The target was the HalOD1 output domain-containing protein from an unclassified Halobaculum.

Target sequence: MSFPTDDANRRTDESGDPTVVHRGFDWSDTDPIEAIVETLTAATGVSATEIDPLQYSVDYDALDRLVRSSTDRRVAVSFPHGDRVVTVTGAGDVYCAES

Starting nanobody, numbered sequentially along the chain: QVQLQESGGGLVQAGGSLRLSCAASERTLSDGTMGWFRQGPGKEREFAAAILPSSGTAYYADSVKGRFTISRDNDKNTVYLQMNSLKPDDTAVYYCAANELPIIGPAIPRHMMEYWGQGTQVTVSS

All structures and binding effects here are a prediction model's presumably reasonable guesses, not measurements.

The first mutant made the replacement His111→Tyr in the binder's CDR3 loop, where histidine lay against target Val20 and Tyr95. The predicted effect on binding was detrimental, so the starting design remained the template, the best design so far. Tyrosine kept both contacts, reached target Ala97 and hydrogen-bonded to target Thr87, gains that did not explain the decline.

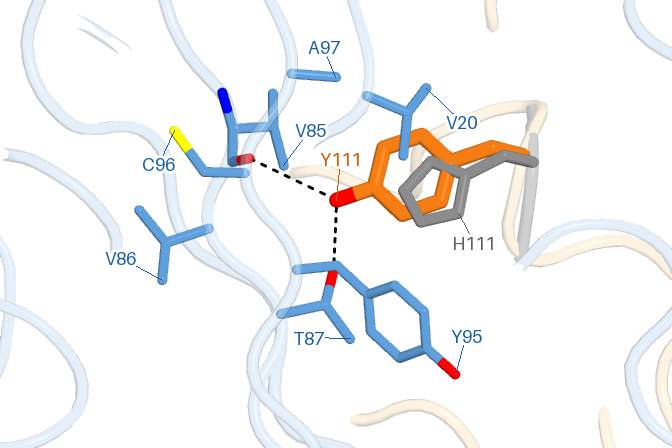
His111→Tyr near target Val20, Thr87, Tyr95 and Ala97, with the old side chain gray, the new one orange and target residues blue. The close-ups each come from a single predicted structure, whose polar contacts are dashed; the text counts only contacts that most of the models share.

Next came Ile103→Arg with Ala107→Ile. Ile103 had rested on target Ala76, while the backbone of Ala107 hydrogen-bonded to target Ser78. In the model, the pair rendered the binder far less sticky, and no reliable pose emerged. A long, charged arginine may have suited the small nonpolar contact poorly, though this mutant alone could not separate the two replacements.

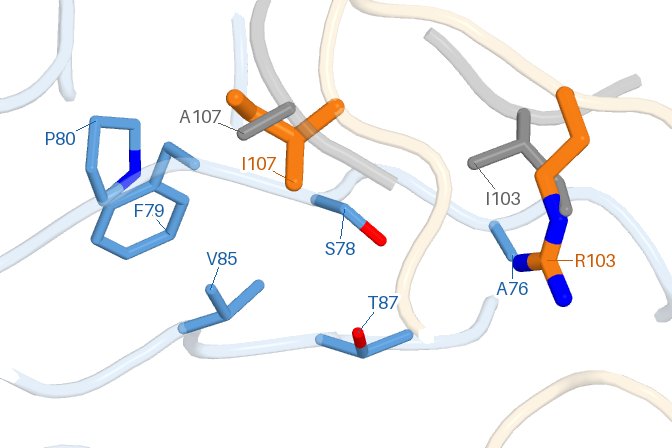
Ile103→Arg and Ala107→Ile with target Ala76, Ser78, Pro80 and Val85.

Leu101→Phe and Pro102→Ile changed two residues that touched target Arg74; the proline also met target Val75 and made a backbone hydrogen bond with target Ala76. The computed verdict was unfavorable. The pose shifted, Phe101 reached target Thr89, and Ile102 traded its packing for another backbone bond, to target Arg74. Binder Ile103 and Ile104 slipped off target Ala76 and Val75, respectively. The rigid aromatic ring may have been awkward to accommodate.

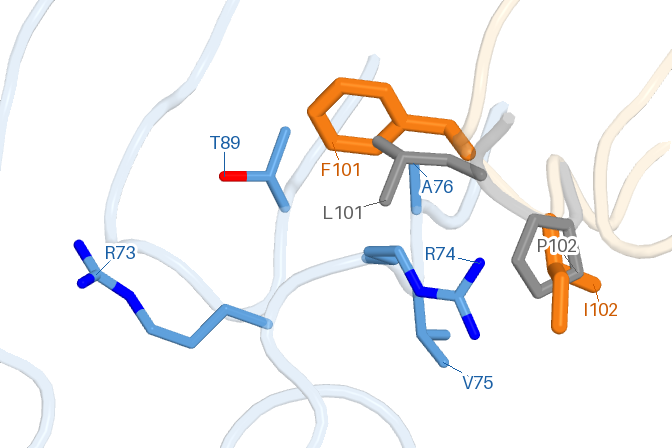
Leu101→Phe and Pro102→Ile beside target Arg74, Val75, Ala76 and Thr89.

Pro102→Met and Pro109→Tyr removed two prolines, one lying along target Arg74 to Ala76 and the other on target Val85. Together they appeared to impair predicted binding severely. The model could not place the binder with confidence, leaving no contacts to interpret. One possibility was that tyrosine needed more room than the compact Pro109.

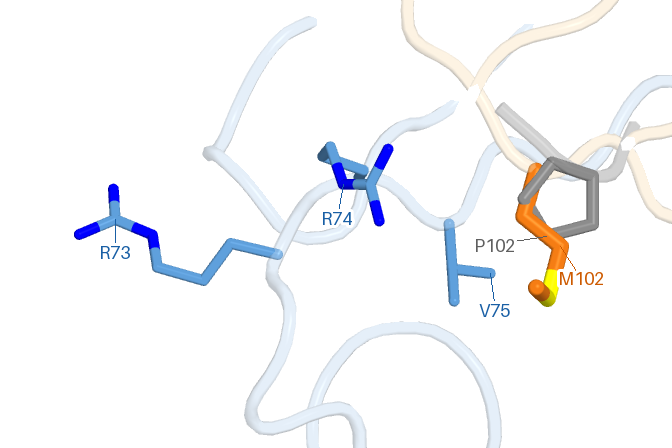
Pro102→Met beside target Arg73, Arg74 and Val75.

Leu101→Trp and Pro102→Val revisited the pair that covered target Arg74 and Val75. The modelled effect on binding was detrimental. Trp101 added target Val75 and Thr89, Val102 made backbone bonds with target Arg74 and Ala76, and binder Glu100 and Glu114 formed salt bridges to that arginine. Yet Ile103 and Ile104 again lost packing. The contacts offered no clear explanation, although both mutants with an aromatic at 101 had now fallen short.

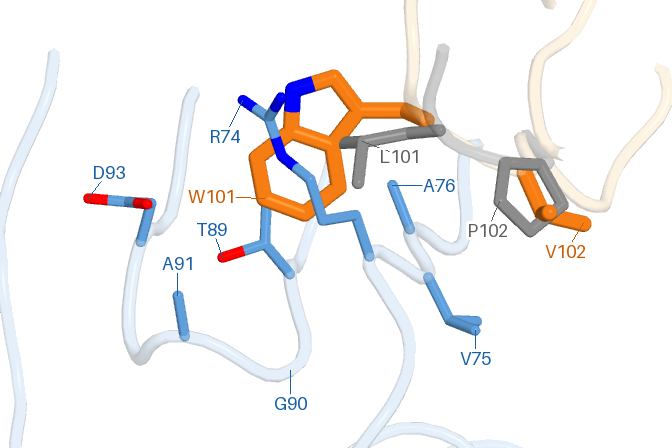
Leu101→Trp and Pro102→Val with target Arg74, Val75, Ala76 and Thr89.

Ile103→Ala shortened the side chain on target Ala76, while Gly105→Leu enlarged a residue that only grazed target Ser78. The combination made the binder much less sticky in the prediction, with no dependable pose. Lost nonpolar contact could have mattered, as could losing glycine, which adopts backbone angles that other residues resist.

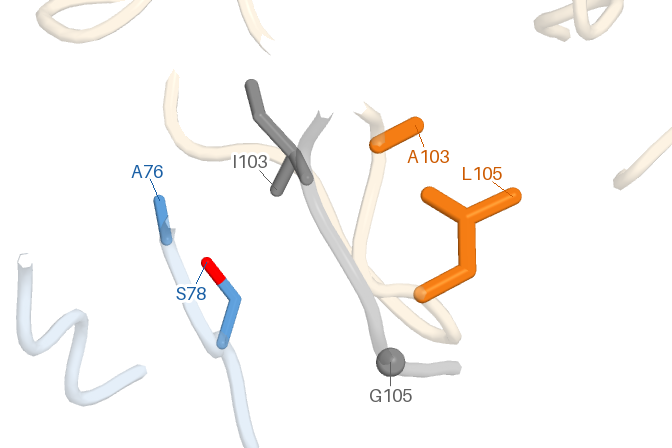
Ile103→Ala and Gly105→Leu near target Ala76 and Ser78.

Another mutant combined Ile104→Asn, Pro106→Arg and Ala107→Val. Ile104 had nestled against target Leu66 and Val75, Pro106 had brushed target Ser78 and Pro80, and Ala107 had bonded to that serine. The predicted verdict was unfavorable. Arg106 and Val107 both reached target Pro80, and the valine also met target Val85. Asn104 kept its backbone bonds but lost its packing, so putting a polar amide on a greasy patch was a plausible cost.

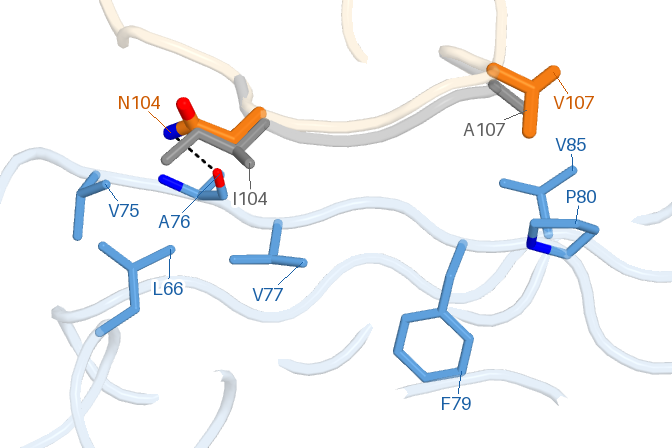
Ile104→Asn and Ala107→Val with target Leu66, Val75, Pro80 and Val85.

Ile104→Met changed only the residue that sat on target Leu66 and Val75 and paired its backbone with target Ala76 and Ser78. It appeared to impair binding in the model. All those contacts survived, so they did not account for the result. Perhaps the branched isoleucine held an extended backbone better than flexible methionine could.

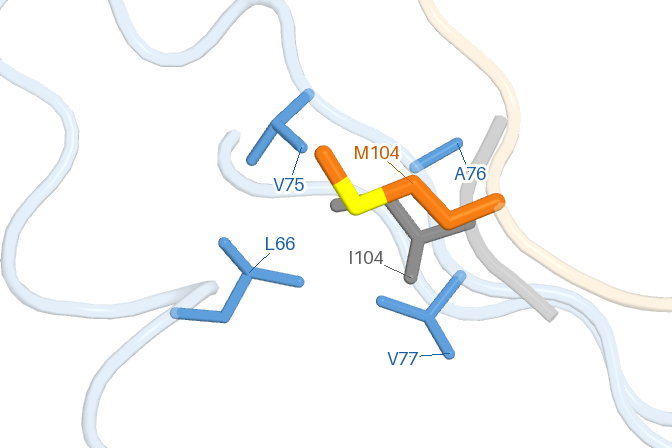
Ile104→Met among target Leu66, Val75, Ala76 and Val77.

Gly105→Pro, also made alone, altered the glycine that skimmed target Ser78. The expected effect on binding was strongly detrimental, and the binder had no convincing placement. Because glycine contributed so little contact, the likelier cause was loop shape: proline's ring restricts the backbone and removes its amide hydrogen.

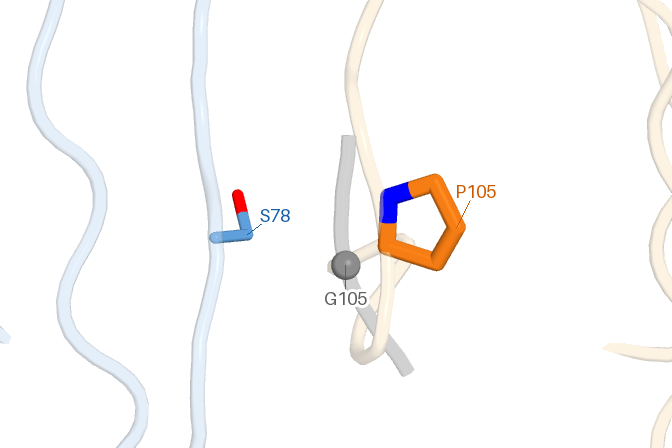
Gly105→Pro next to target Ser78.

Leu101→Arg, Ile108→Met and Pro109→Ser came together. The old residues had, respectively, leaned on target Arg74, hardly reached target Ser78 and covered target Val85. The modelled binder was about as sticky as before, and the template was kept. Arg101 hydrogen-bonded to the backbone of target Arg74, Met108 stayed peripheral, and Ser109 still touched target Val85. Binder His111 exchanged target Tyr95 for hydrogen bonds to target Asp17 and Thr19, so gains and losses may have cancelled.

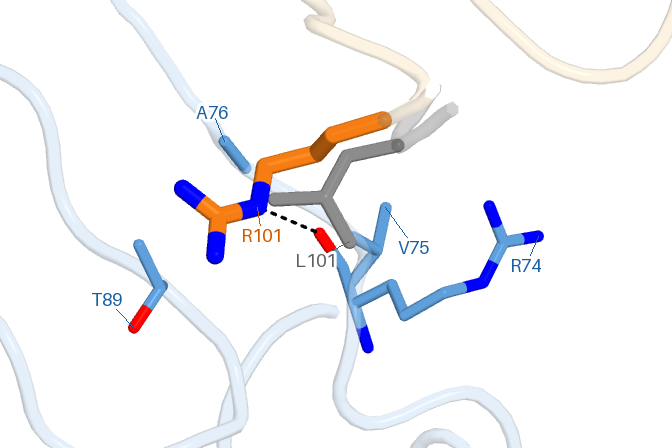
Leu101→Arg with target Arg74, Val75, Ala76 and Thr89.

Leu101→Thr, Ile103→Phe and Pro109→Asn changed the residues lying on target Arg74, Ala76 and Val85, respectively. The computed verdict was strongly unfavorable, with no trustworthy pose. Making two nonpolar contacts more polar while enlarging a third may have disturbed the fit, but no single replacement could be blamed.

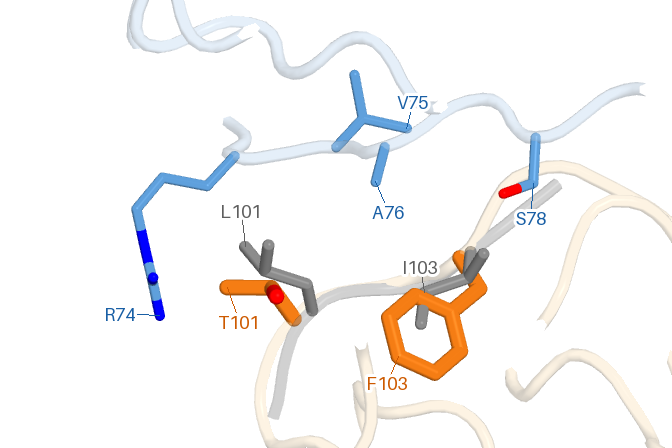
Leu101→Thr and Ile103→Phe, laid onto the template's pose, near target Arg74, Ala76 and Ser78.

The next mutant carried Leu101→Met, Gly105→Glu and Glu114→Met. Leucine had contacted target Arg74, glycine had brushed target Ser78, and glutamate had no consistent partner. The trio appeared to impair predicted binding greatly, and its placement was uncertain. Every mutant lacking Gly105 had behaved this way, suggesting that the loop needed glycine there.

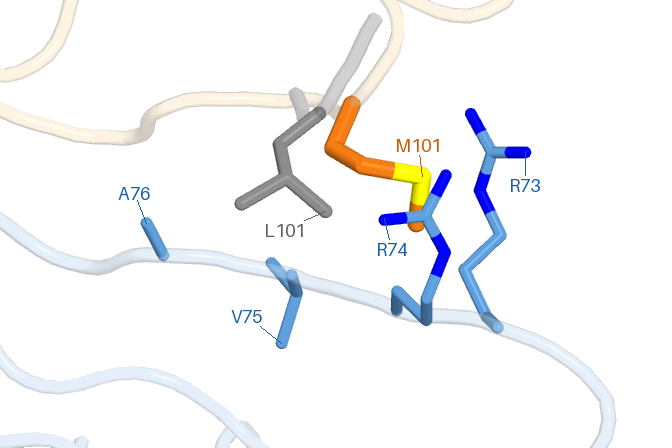
Leu101→Met, laid onto the template's pose, beside target Arg73 through Ala76.

Ala107→Ile was then tried alone, at the residue whose backbone bonded to target Ser78. The predicted effect on binding was favorable, and this mutant became the template. Isoleucine settled against target Pro80 and Val85, probably covering nonpolar surface beyond alanine's reach. This also pointed to Ile103→Arg as the trouble in the earlier pairing.

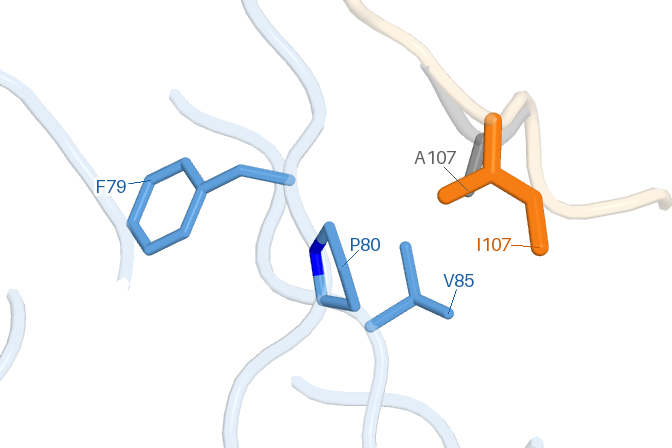
Ala107→Ile with target Phe79, Pro80 and Val85.

On that template, Asn99→Thr changed a residue with no stable target contact, and Pro102→Leu changed the one along target Arg74 to Ala76. The pair rendered the binder stickier in the model and was carried forward. Thr99 still had no steady partner. Leu102 kept proline's contacts and added a backbone bond to target Arg74, although Ile103 and Ile104 loosened from target Ala76 and Val75. The amide hydrogen that proline lacks may have improved strand pairing, but an indirect contribution from Thr99 remained possible.

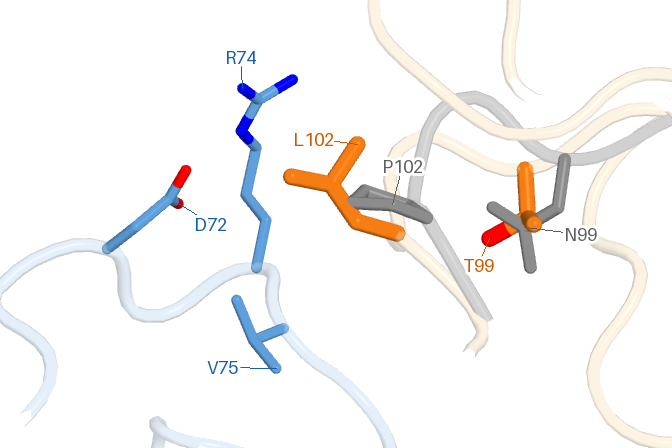
Asn99→Thr and Pro102→Leu with target Asp72, Arg74 and Val75.

Ile103→Pro altered a residue that now only grazed target Ala76 and Ser78. The modelled verdict was neutral, leaving the template unchanged. In a shifted pose, Pro103 scarcely met target Ala76. Binder Ile104 lost its backbone bond to target Ser78, Ile107 moved from target Val85 onto that serine, and Met112 left target Tyr95. A new hydrogen bond from binder His111 to target Thr87 may have helped compensate.

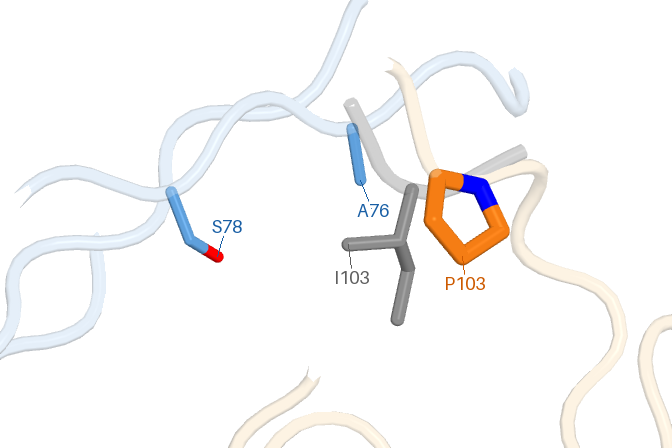
Ile103→Pro near target Ala76 and Ser78.

Leu101→Met, Leu102→Val and Glu114→Asp followed. The leucines had together covered target Arg74, Val75 and Ala76, while the glutamate made no lasting contact. The set appeared to improve predicted binding and became the template. As the pose shifted, Met101 spanned target Arg74 and Thr89, Val102 kept both backbone bonds, and Ile107 left target Pro80. Asp114 found no steady partner. Methionine's flexible reach and valine's preference for strands may have helped, though neither was tested alone.

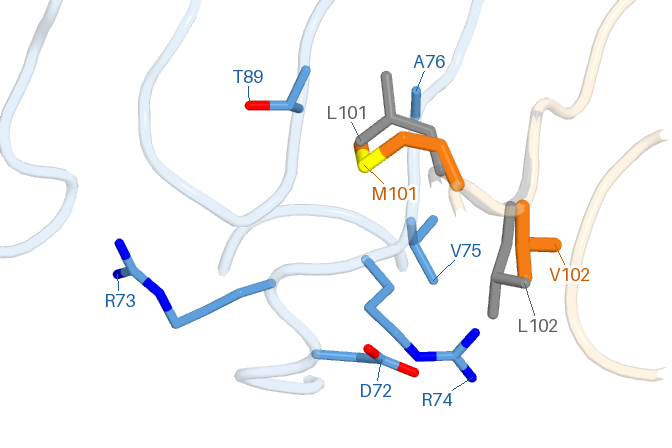
Leu101→Met and Leu102→Val beside target Arg74, Val75, Ala76 and Thr89.

Ile103→Thr and Ile104→Asn replaced one isoleucine that lightly touched target Ala76 and Ser78 and another that rested on target Leu66. The computed effect on binding was strongly detrimental. Thr103 stayed marginal, Asn104 kept its backbone bonds and touched target Leu66 and Val77, and binder Ile107 lost a backbone hydrogen bond to target Ser78. As in the earlier Asn104 mutant, a polar group in nonpolar surroundings was a likely penalty, though Thr103 may have shared the blame.

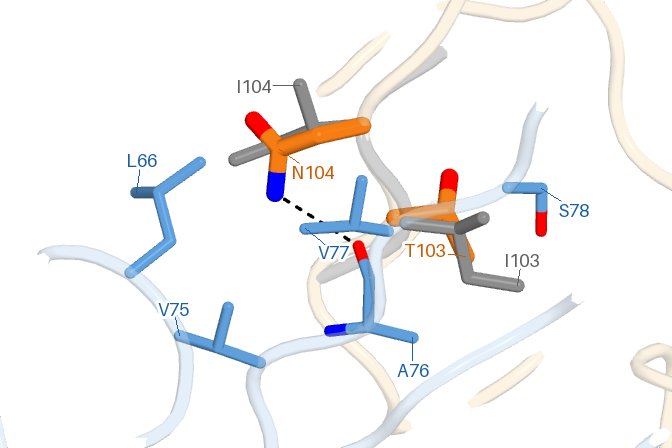
Ile103→Thr and Ile104→Asn with target Leu66, Ala76, Val77 and Ser78.

The best design overall carried Asn99→Thr, Leu101→Met, Pro102→Val, Ala107→Ile and Glu114→Asp. It was predicted to bind far better than the starting nanobody, with a confidently modelled interface.

Final sequence: QVQLQESGGGLVQAGGSLRLSCAASERTLSDGTMGWFRQGPGKEREFAAAILPSSGTAYYADSVKGRFTISRDNDKNTVYLQMNSLKPDDTAVYYCAATEMVIIGPIIPRHMMDYWGQGTQVTVSS

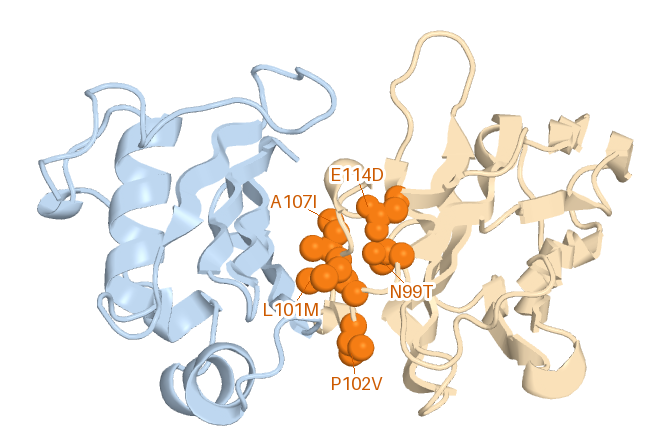
The whole final complex, with the target pale blue, the binder pale orange and side chains that differ from the start as orange spheres.

For this target, the predictions favored a CDR3 that paired with an exposed strand, binder positions 102 and 104 making backbone hydrogen bonds to target Arg74, Ala76 and Ser78. They preferred valine or leucine at 102, flexible methionine at 101 against target Arg74 and Thr89, and isoleucine at both 104 and 107, against target Leu66 and Val85. The preferences at 101 and 102 came only from combined replacements. Binder Pro109 also covered target Val85, His111 and Met112 lay across target Val20, Thr87 and Tyr95, and the backbones of binder Asp31 and Glu100 held target Arg74.

The predictions argued for keeping Gly105 and avoiding methionine at 104 or tyrosine at 111. With less certainty, they disfavored asparagine at 104, arginine at 103 and aromatics at 101. Extra contacts alone were a poor guide: the favored designs combined backbone pairing with medium-sized nonpolar side chains and kept the loop's glycine.